The target is a glyoxalase/bleomycin resistance protein/dioxygenase superfamily protein from Halopenitus.

Target sequence: MDVPDVGIDVPEISQVALVVEDLEDAMERYRRILGIEPWDVYYVGPPEQEEATYYGEPTEAAFEIGYAYLGDLEIEIIEPIEGNSVHRDFLDERGEGIHHLACFAFDDVYDVVESFENAGIPVVQSGTWHDTHYLYFDTRDRMNGVYFETLAGGEYDPGPDYVYPSETAAGPTDSE

Starting minibinder: IARSREARERAKNGEYNGQKLLTEEQAKIVRALRKRIKETDRAGNDKEAKEIRAAIREMIEEIKSQ

Folding the sequences together gives this model.
Amino acid sequence: MDVPDVGIDVPEISQVALVVEDLEDAMERYRRILGIEPWDVYYVGPPEQEEATYYGEPTEAAFEIGYAYLGDLEIEIIEPIEGNSVHRDFLDERGEGIHHLACFAFDDVYDVVESFENAGIPVVQSGTWHDTHYLYFDTRDRMNGVYFETLAGGEYDPGPDYVYPSETAAGPTDSE
Amino acid sequence: IARSREARERAKNGEYNGQKLLTEEQAKIVRALRKRIKETDRAGNDKEAKEIRAAIREMIEEIKSQ
């Protein structure tokens, strides 16, 4: 197997992402075993997701996603909900696992895309969620089944739908 | 999918543009409906999945606008 020299310098790994069958179950396992909490839970899909593509074709892919932080490292757990995606492919082919690594600290994402393409590693999934323009490269053949992700934009945060565990469950004594 | 460094710093500090969070009971309902969407989508019933998705979106928008 030929391993290309892509010619990029990754300054950091910003995110490690897992794909799972049941998001709440996974967040609870990581909370119980490693103490990783709280998790900000988002829904990513239409209509806020626009121009989503999967191998060059439109997709209505949608996900429920939990985010937690260990210092500057973002842990992302993704449950695919509907539509075609490299996340759903991963679940169908390999089961639950670490799906991708990401770097969000590149100075020029277009240079990164060009470098990967010149090395024969194309973007296989992309889309826009609010002002975030995410891209996935198919690095699986040379990176132990792991995809690589980067993004441009992403200055806007709409806030999560909820936080896990629920602070209401730990909250007030209204029944008093 | 991810957020910019600035957005991540705001999230780490609990600073979410004033958005209202779902309660535990509301989140439970939404999670159950999203599991239903996943089942109907895998079964190939796109119209039912879209209908449930639209209902969830309307519910969340109403809650967050209160």

Every structure and effect on binding described here comes from computation, not experiment.

Problem: The binder's Ile1 hydrogen-bonds through its backbone to target Gln15, Tyr67, Glu76, Tyr136 and Glu149, and lies against Val44, Phe63 and Tyr134. Binder Arg34 pairs with target Glu64 and Asp161, and binder Lys50 with target Glu60. What do p.Ile1Asn, p.Arg34Lys and p.Lys50Gly do together?

Solution: Predicted affinity decreases sharply, and the starting design stays. The variant cannot be placed reliably on the target. Putting polar Asn in a hydrophobic site is a plausible cause, though the substitutions cannot be separated.

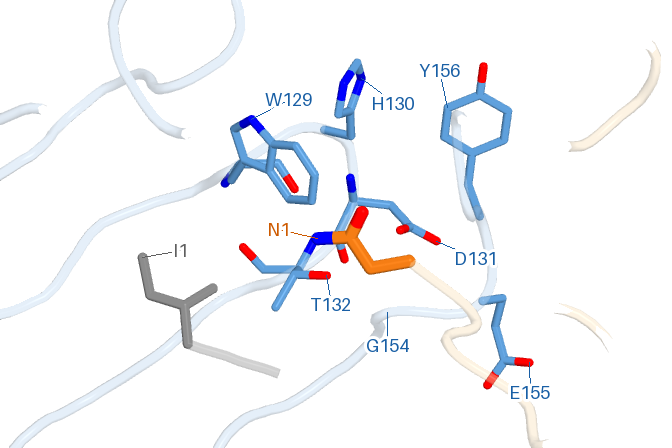
p.Ile1Asn, overlaid on the earlier pose near target Trp129 and Thr132, with the old side chain gray, the new orange and target residues blue. Dashes in these pictures mark polar contacts in a single prediction; the text follows the consensus of the predictions, so the two can differ.

Problem: Binder Arg3 hydrogen-bonds to target Tyr42 and Tyr69 and pairs with Glu74 and Asp157. Binder Glu6 sits near target Glu155, and binder Gln19 grazes target Pro158. How do p.Arg3Pro, p.Glu6Ala and p.Gln19Tyr fare?

Solution: The calculation strongly favors them, and all three enter the running best. Pro3 rests against target Tyr42 and Tyr67, Ala6 removes a like-charge pairing, and Tyr19 hydrogen-bonds to target Asp157 while covering Pro158 and Gly159. A stiffer loop, less repulsion and broader contact may each contribute.

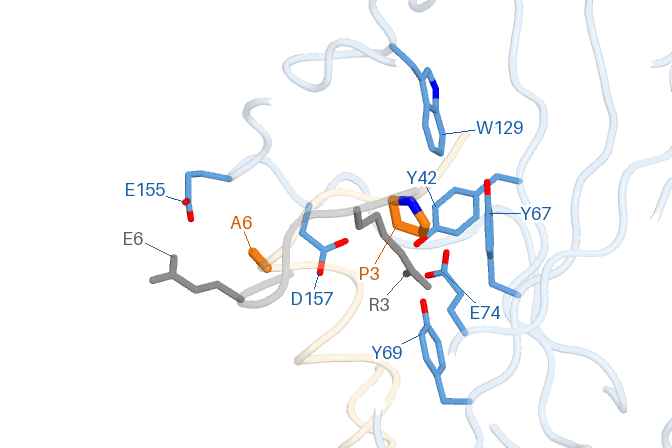
p.Arg3Pro and p.Glu6Ala with target Tyr42, Tyr67 and Glu155.

Problem: Binder Ala2 touches target Phe104, binder Arg5 engages target Gly154 and Glu155, and binder Asp41 pairs with target Arg88. What follows from p.Ala2Tyr, p.Arg5Trp and p.Asp41Glu?

Solution: The variant ranks worse. Tyr2 moves to target Tyr42, Tyr67 and Trp129, Trp5 takes over Phe104, and Glu41 keeps its salt bridge. The large rings may disturb the binder's tip, where Ile1 loses its bond to target Tyr67.

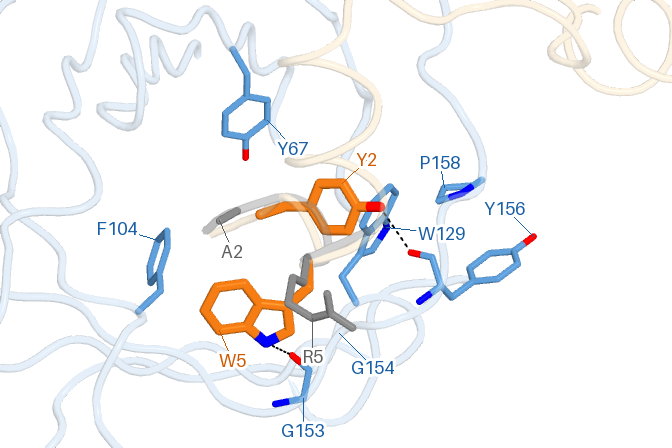
p.Ala2Tyr and p.Arg5Trp with target Tyr67, Phe104 and Trp129.

Problem: Binder Ser4 lies along target Gly154 and Glu155 and bonds to the Tyr156 backbone, which places it near binder Ala6's faint contacts. Binder Lys38 engages target Glu21, Glu79 and Ile81. What about p.Ser4Lys, p.Ala6Gln and p.Lys38Ile?

Solution: Predicted affinity decreases greatly. Lys4 gains a salt bridge to target Glu155, Gln6 finds no lasting partner, and Ile38 keeps only nonpolar contact. Binder Ile1 loses target Gln15, Trp129 and Tyr136, so an unseated tip could be responsible, as could Lys38's lost bonds.

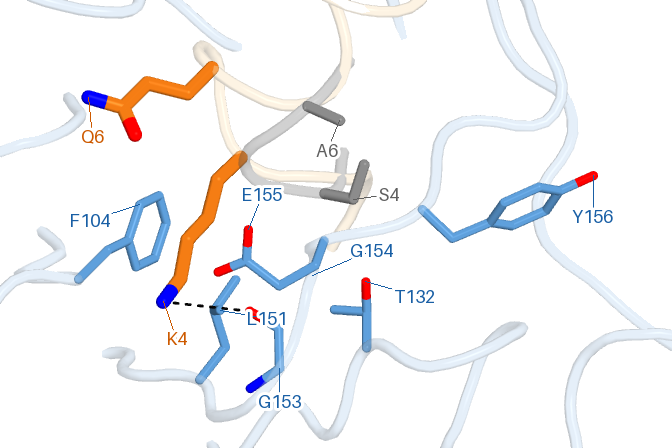
p.Ser4Lys and p.Ala6Gln with target Leu151, Gly154 and Glu155.

Problem: Binder Tyr19 hydrogen-bonds to target Asp157 and covers Pro158 and Gly159. How does p.Tyr19Phe compare?

Solution: The ranking is essentially unchanged, and Tyr19 stays. Phe covers the same residues without the hydrogen bond, suggesting that the hydroxyl adds little.

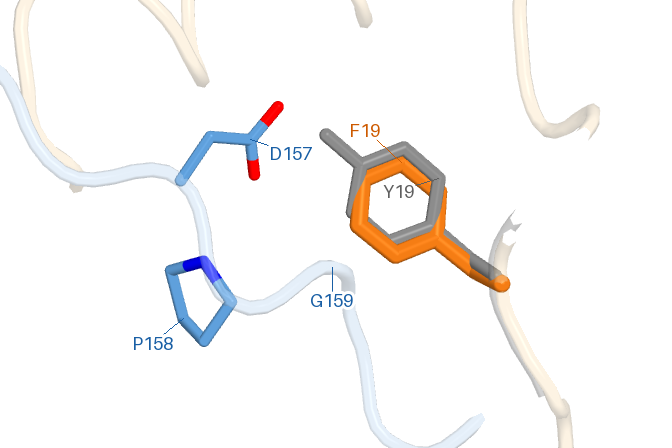
p.Tyr19Phe with target Asp157, Pro158 and Gly159.

Problem: Arg53, in the binder's third helix, forms a salt bridge with target Glu82. What does p.Arg53Leu do?

Solution: It is strongly disfavored by the calculation. Leu53 touches target Tyr43 instead. Losing the positive charge probably matters, especially because binder Asp41 also sits close to that acidic Glu82.

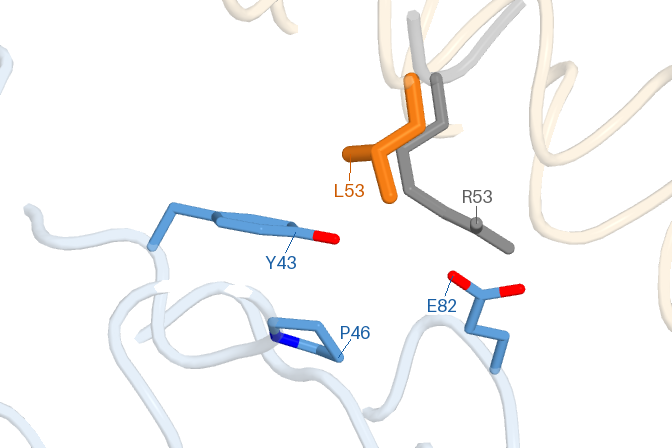
p.Arg53Leu with target Tyr43, Pro46 and Glu82.

Problem: Binder Arg5 engages target Gly154 and Glu155, while binder Arg8 and Leu21 touch target Tyr69 and Pro160, respectively. How do p.Arg5Asn, p.Arg8Phe and p.Leu21Phe rank?

Solution: They rank far worse. Asn5 keeps only the backbone bond, Phe8 adds target Asp72 and Glu74, and Phe21 adds target Tyr162 and Val163. Replacing arginine with a nonpolar ring beside those acids may be costly, but no substitution is isolated.

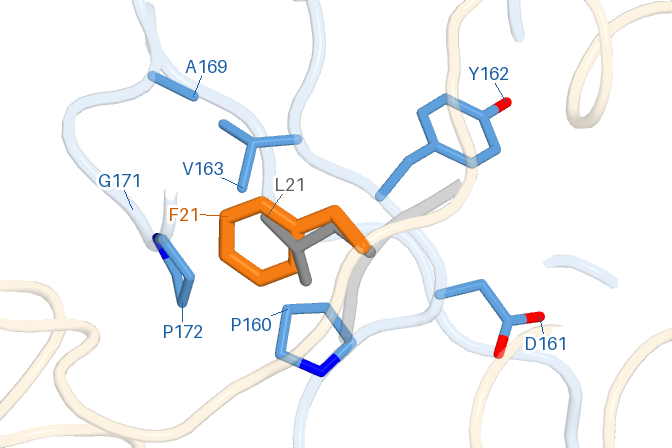
p.Leu21Phe with target Pro160, Tyr162 and Val163.

Problem: Binder Ser4 follows the target loop from Gly154 to Tyr156. What is the effect of p.Ser4Arg alone?

Solution: A large decrease in predicted affinity results. Arg4 leaves that loop for target Phe104, and binder Ile1 loses target Gln15, Ile65 and Trp129. The long side chain seems to disturb the tip's seating.

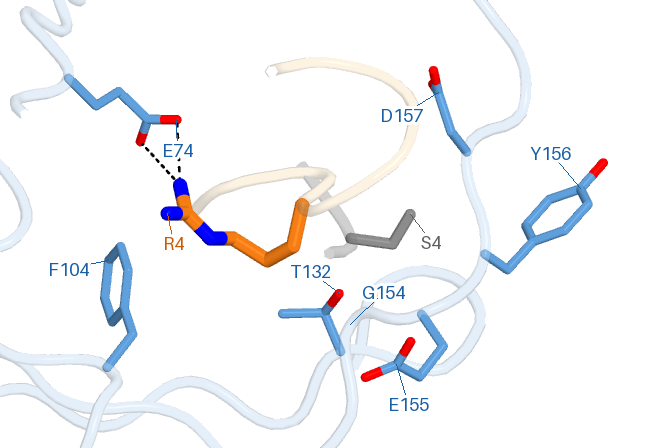
p.Ser4Arg with target Phe104, Gly154 and Glu155.

Problem: Ile37, in the binder's second helix, rests against target Ile81 and Glu82. What happens with p.Ile37Val?

Solution: Predicted affinity increases, and Val37 joins the running best. It keeps target Ile81 and releases Glu82, which binder Arg53 now lies against, while binder Lys50 pairs with target Glu60. The smaller side chain may let these charges settle closer.

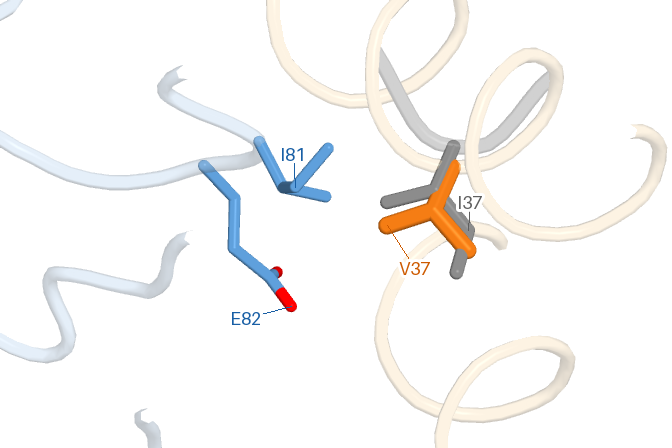
p.Ile37Val with target Ile81 and Glu82.

Problem: Binder Tyr19 contacts target Asp157 and Gly159, binder Thr40 has no regular partner, and binder Arg53 bridges target Glu60 and Glu82. What comes of p.Tyr19Gln, p.Thr40Ile and p.Arg53Lys?

Solution: The calculation strongly disfavors the set. Gln19 only skims its loop, Ile40 gains nothing, and Lys53 reaches only target Glu82. Binder Lys50 also loses target Glu60. Both the missing ring and the thinner charge network are plausible causes.

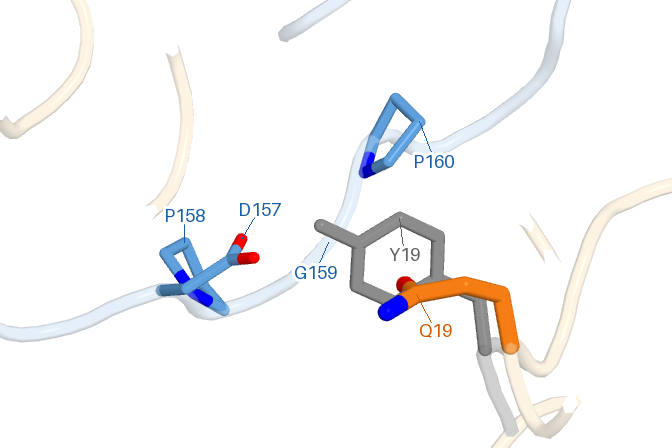
p.Tyr19Gln with target Asp157 through Pro160.

Problem: Binder Ala2 touches target Phe104, and binder Ser4 touches target Gly154 and Glu155. Binder Arg31 pairs with target Asp22, Glu24, Glu64 and Glu79. How do p.Ala2Ile, p.Ser4His and p.Arg31Met fare?

Solution: This variant ranks much worse. Ile2 shifts to target Tyr42, Tyr67 and Trp129, His4 turns to target Glu74 and Phe104, and Met31 makes no salt bridges. Either the rearranged tip or the unpartnered acidic cluster could explain the drop.

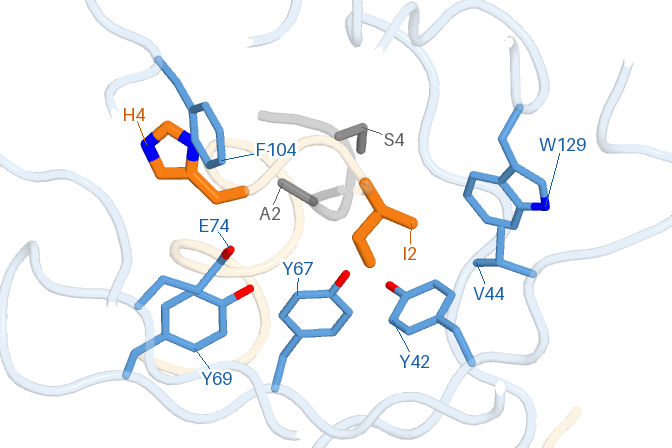
p.Ala2Ile and p.Ser4His with target Tyr42, Tyr67, Glu74 and Phe104.

Problem: Binder Ala2 meets target Phe104, binder Arg10 brushes target Asp157, and binder Glu24 hydrogen-bonds to target Ser166. What do p.Ala2Tyr, p.Arg10Asn and p.Glu24Asp change?

Solution: Predicted affinity decreases. Tyr2 touches target Phe104 and Leu151, Asn10 remains marginal, and Asp24 loses the hydrogen bond. Binder Ser4 and Arg5 both lose target Glu155, perhaps because the tyrosine shifts the tip.

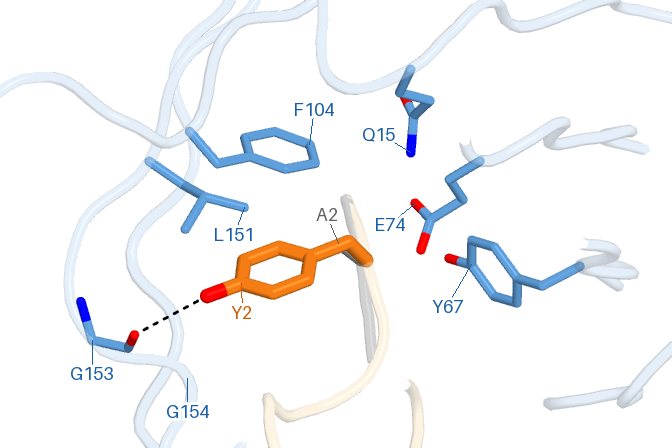
p.Ala2Tyr with target Phe104 and Leu151.

Problem: Binder Ala11 touches target Tyr69, binder Tyr19 bonds to target Asp157, and binder Arg53 spans target Glu60 and Glu82. What about p.Ala11Ser, p.Tyr19Arg and p.Arg53Lys?

Solution: The combination is heavily disfavored by the calculation. Ser11 bonds to target Asp40, Arg19 bonds to the target's Pro158 backbone, and Lys53 again misses Glu60. As in the earlier Lys53 step, the ring at 19 is also gone, so blame remains unresolved.

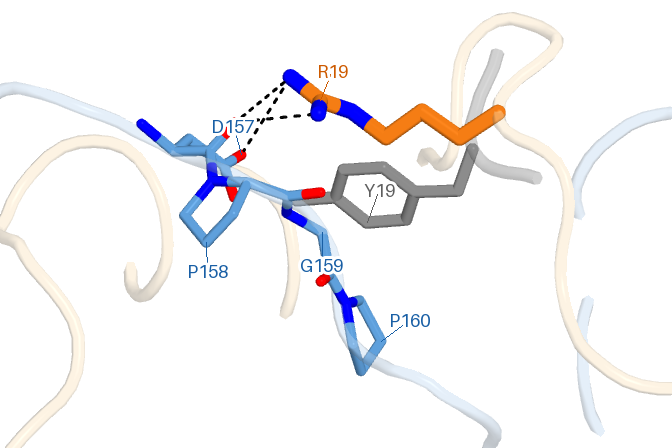
p.Tyr19Arg with target Asp157, Pro158 and Gly159.

Problem: Binder Ser4 lies along target Gly154 and Glu155, binder Lys38 engages target Glu21 and Glu79, and binder Arg42 pairs with target Asp92. How do p.Ser4Asn, p.Lys38Arg and p.Arg42Leu compare?

Solution: Predicted affinity decreases steeply. Asn4 adds hydrogen bonds to the target backbone and Arg38 adds a salt bridge to target Glu21, but Leu42 loses contact. That loss, or binder Arg5's release of target Gly154 and Glu155, may outweigh the gains.

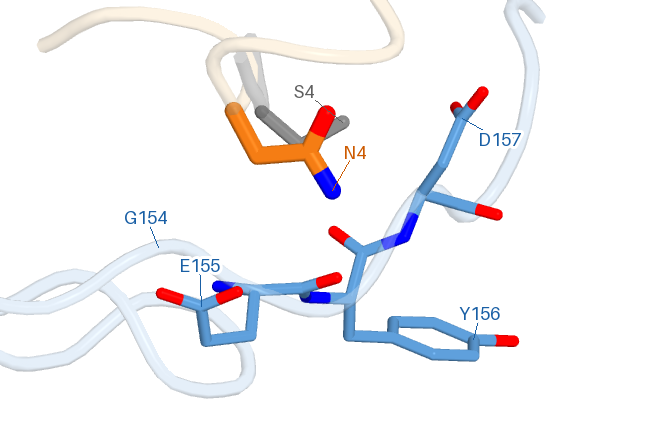
p.Ser4Asn with target Gly154 through Asp157.

Problem: Binder Ser4 touches target Gly154 and Glu155, binder Leu22 lies along target Asp161 and Tyr162, and binder Arg57 meets target Pro47. What follows from p.Ser4Lys, p.Leu22Ile and p.Arg57Lys?

Solution: The design ranks far worse. Lys4 keeps the same neighbors, Ile22 keeps its backbone bond but packs only against target Tyr162, and Lys57 gains target Glu48. Binder Ile1, Arg5 and Tyr19 all lose contacts, consistent with crowding at position 4, though not proof of it.

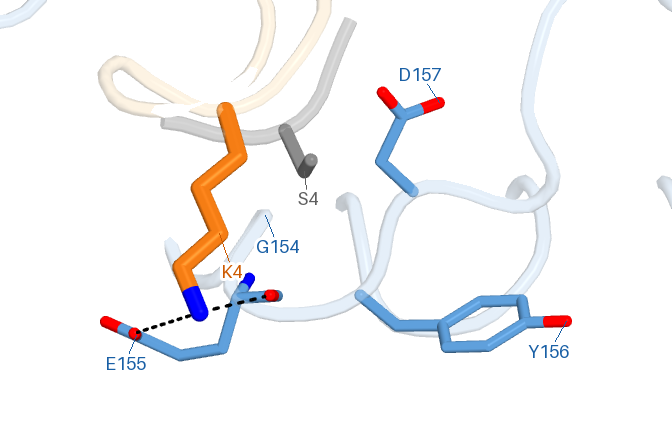
p.Ser4Lys with target Gly154 and Glu155.

Problem: The binder's Glu24 touches and hydrogen-bonds to target Ser166. What does p.Glu24Asp do alone?

Solution: Predicted affinity holds about steady, and Glu24 stays. The shorter acid still makes the bond here, suggesting that the earlier decrease involving Asp24 owed more to Tyr2 or Asn10.

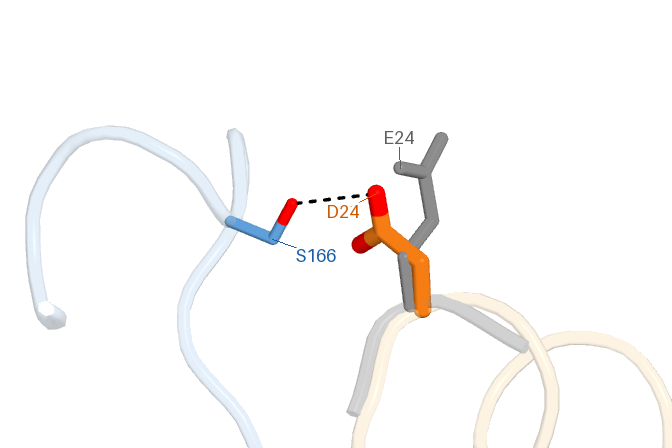
p.Glu24Asp with target Ser166.

Problem: Binder Arg5 shares a backbone hydrogen bond with target Gly154 and a salt bridge with Glu155. How does p.Arg5Glu fare?

Solution: The calculation shows no real preference, so Arg5 remains. Glu5 loses both interactions and only grazes target Gly154. These contacts appear dispensable, which makes them weak explanations for earlier decreases.

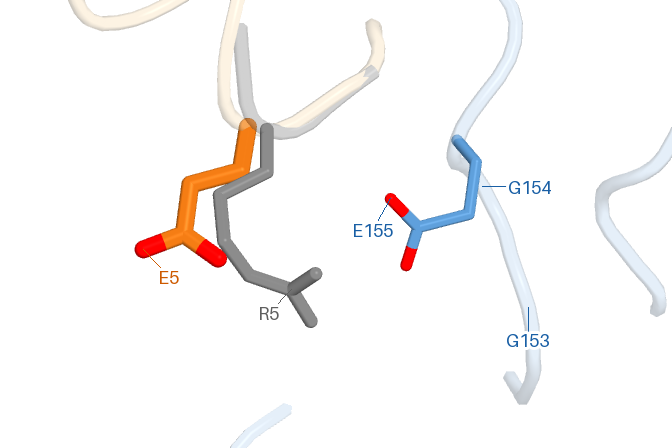
p.Arg5Glu with target Gly153, Gly154 and Glu155.

Problem: Binder Ile60, in the third helix, makes faint contact with target Asp161. What is the effect of p.Ile60Val?

Solution: It ranks about the same and is not kept. Val60 has no persistent target contact, so this position probably contributes little.

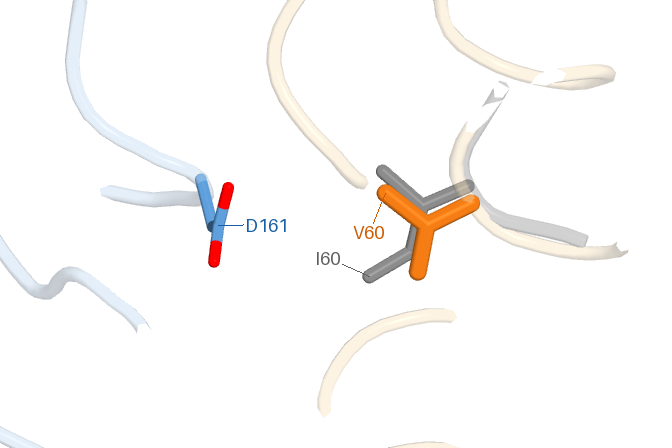
p.Ile60Val with target Asp161.

The overall best carries p.Arg3Pro, p.Glu6Ala, p.Gln19Tyr and p.Ile37Val. It ranks far better than the start, with a confidently predicted interface.

Final minibinder: IAPSRAARERAKNGEYNGYKLLTEEQAKIVRALRKRVKETDRAGNDKEAKEIRAAIREMIEEIKSQ

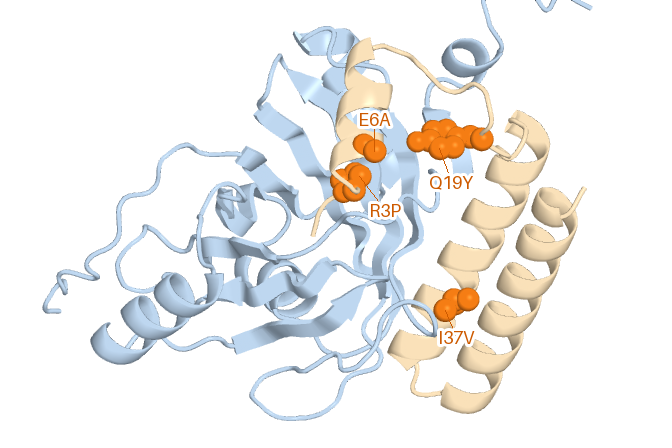
The final complex, with the target pale blue, the binder pale orange and side chains that differ from the start as orange spheres.

The predictions favor a compact binder tip: hydrophobic Ile1 among target Val44, Trp129 and Tyr134 with its backbone bonds intact, small Ala2, Pro3 against target Tyr42 and Tyr67, and small Ser4. Every variant enlarging position 2 or 4 ranks worse, although only p.Ser4Arg is tested alone. Neutral Ala6 and an aromatic residue at 19, over the target's Asp157 to Gly159, belong to the favored set, and Val is preferred to Ile at 37, beside target Ile81.

Along the binder's helices, the predictions favor positive side chains facing the target's acids. The evidence is clearest for Arg53 near target Glu60 and Glu82, and comes only from combined substitutions for Arg31, Lys38 and Arg42. Binder positions 5, 24 and 60 tolerate the single changes tried. On this computed evidence, avoid bulk at the tip and nonpolar replacements for those helical charges, and judge any new contact by what it displaces.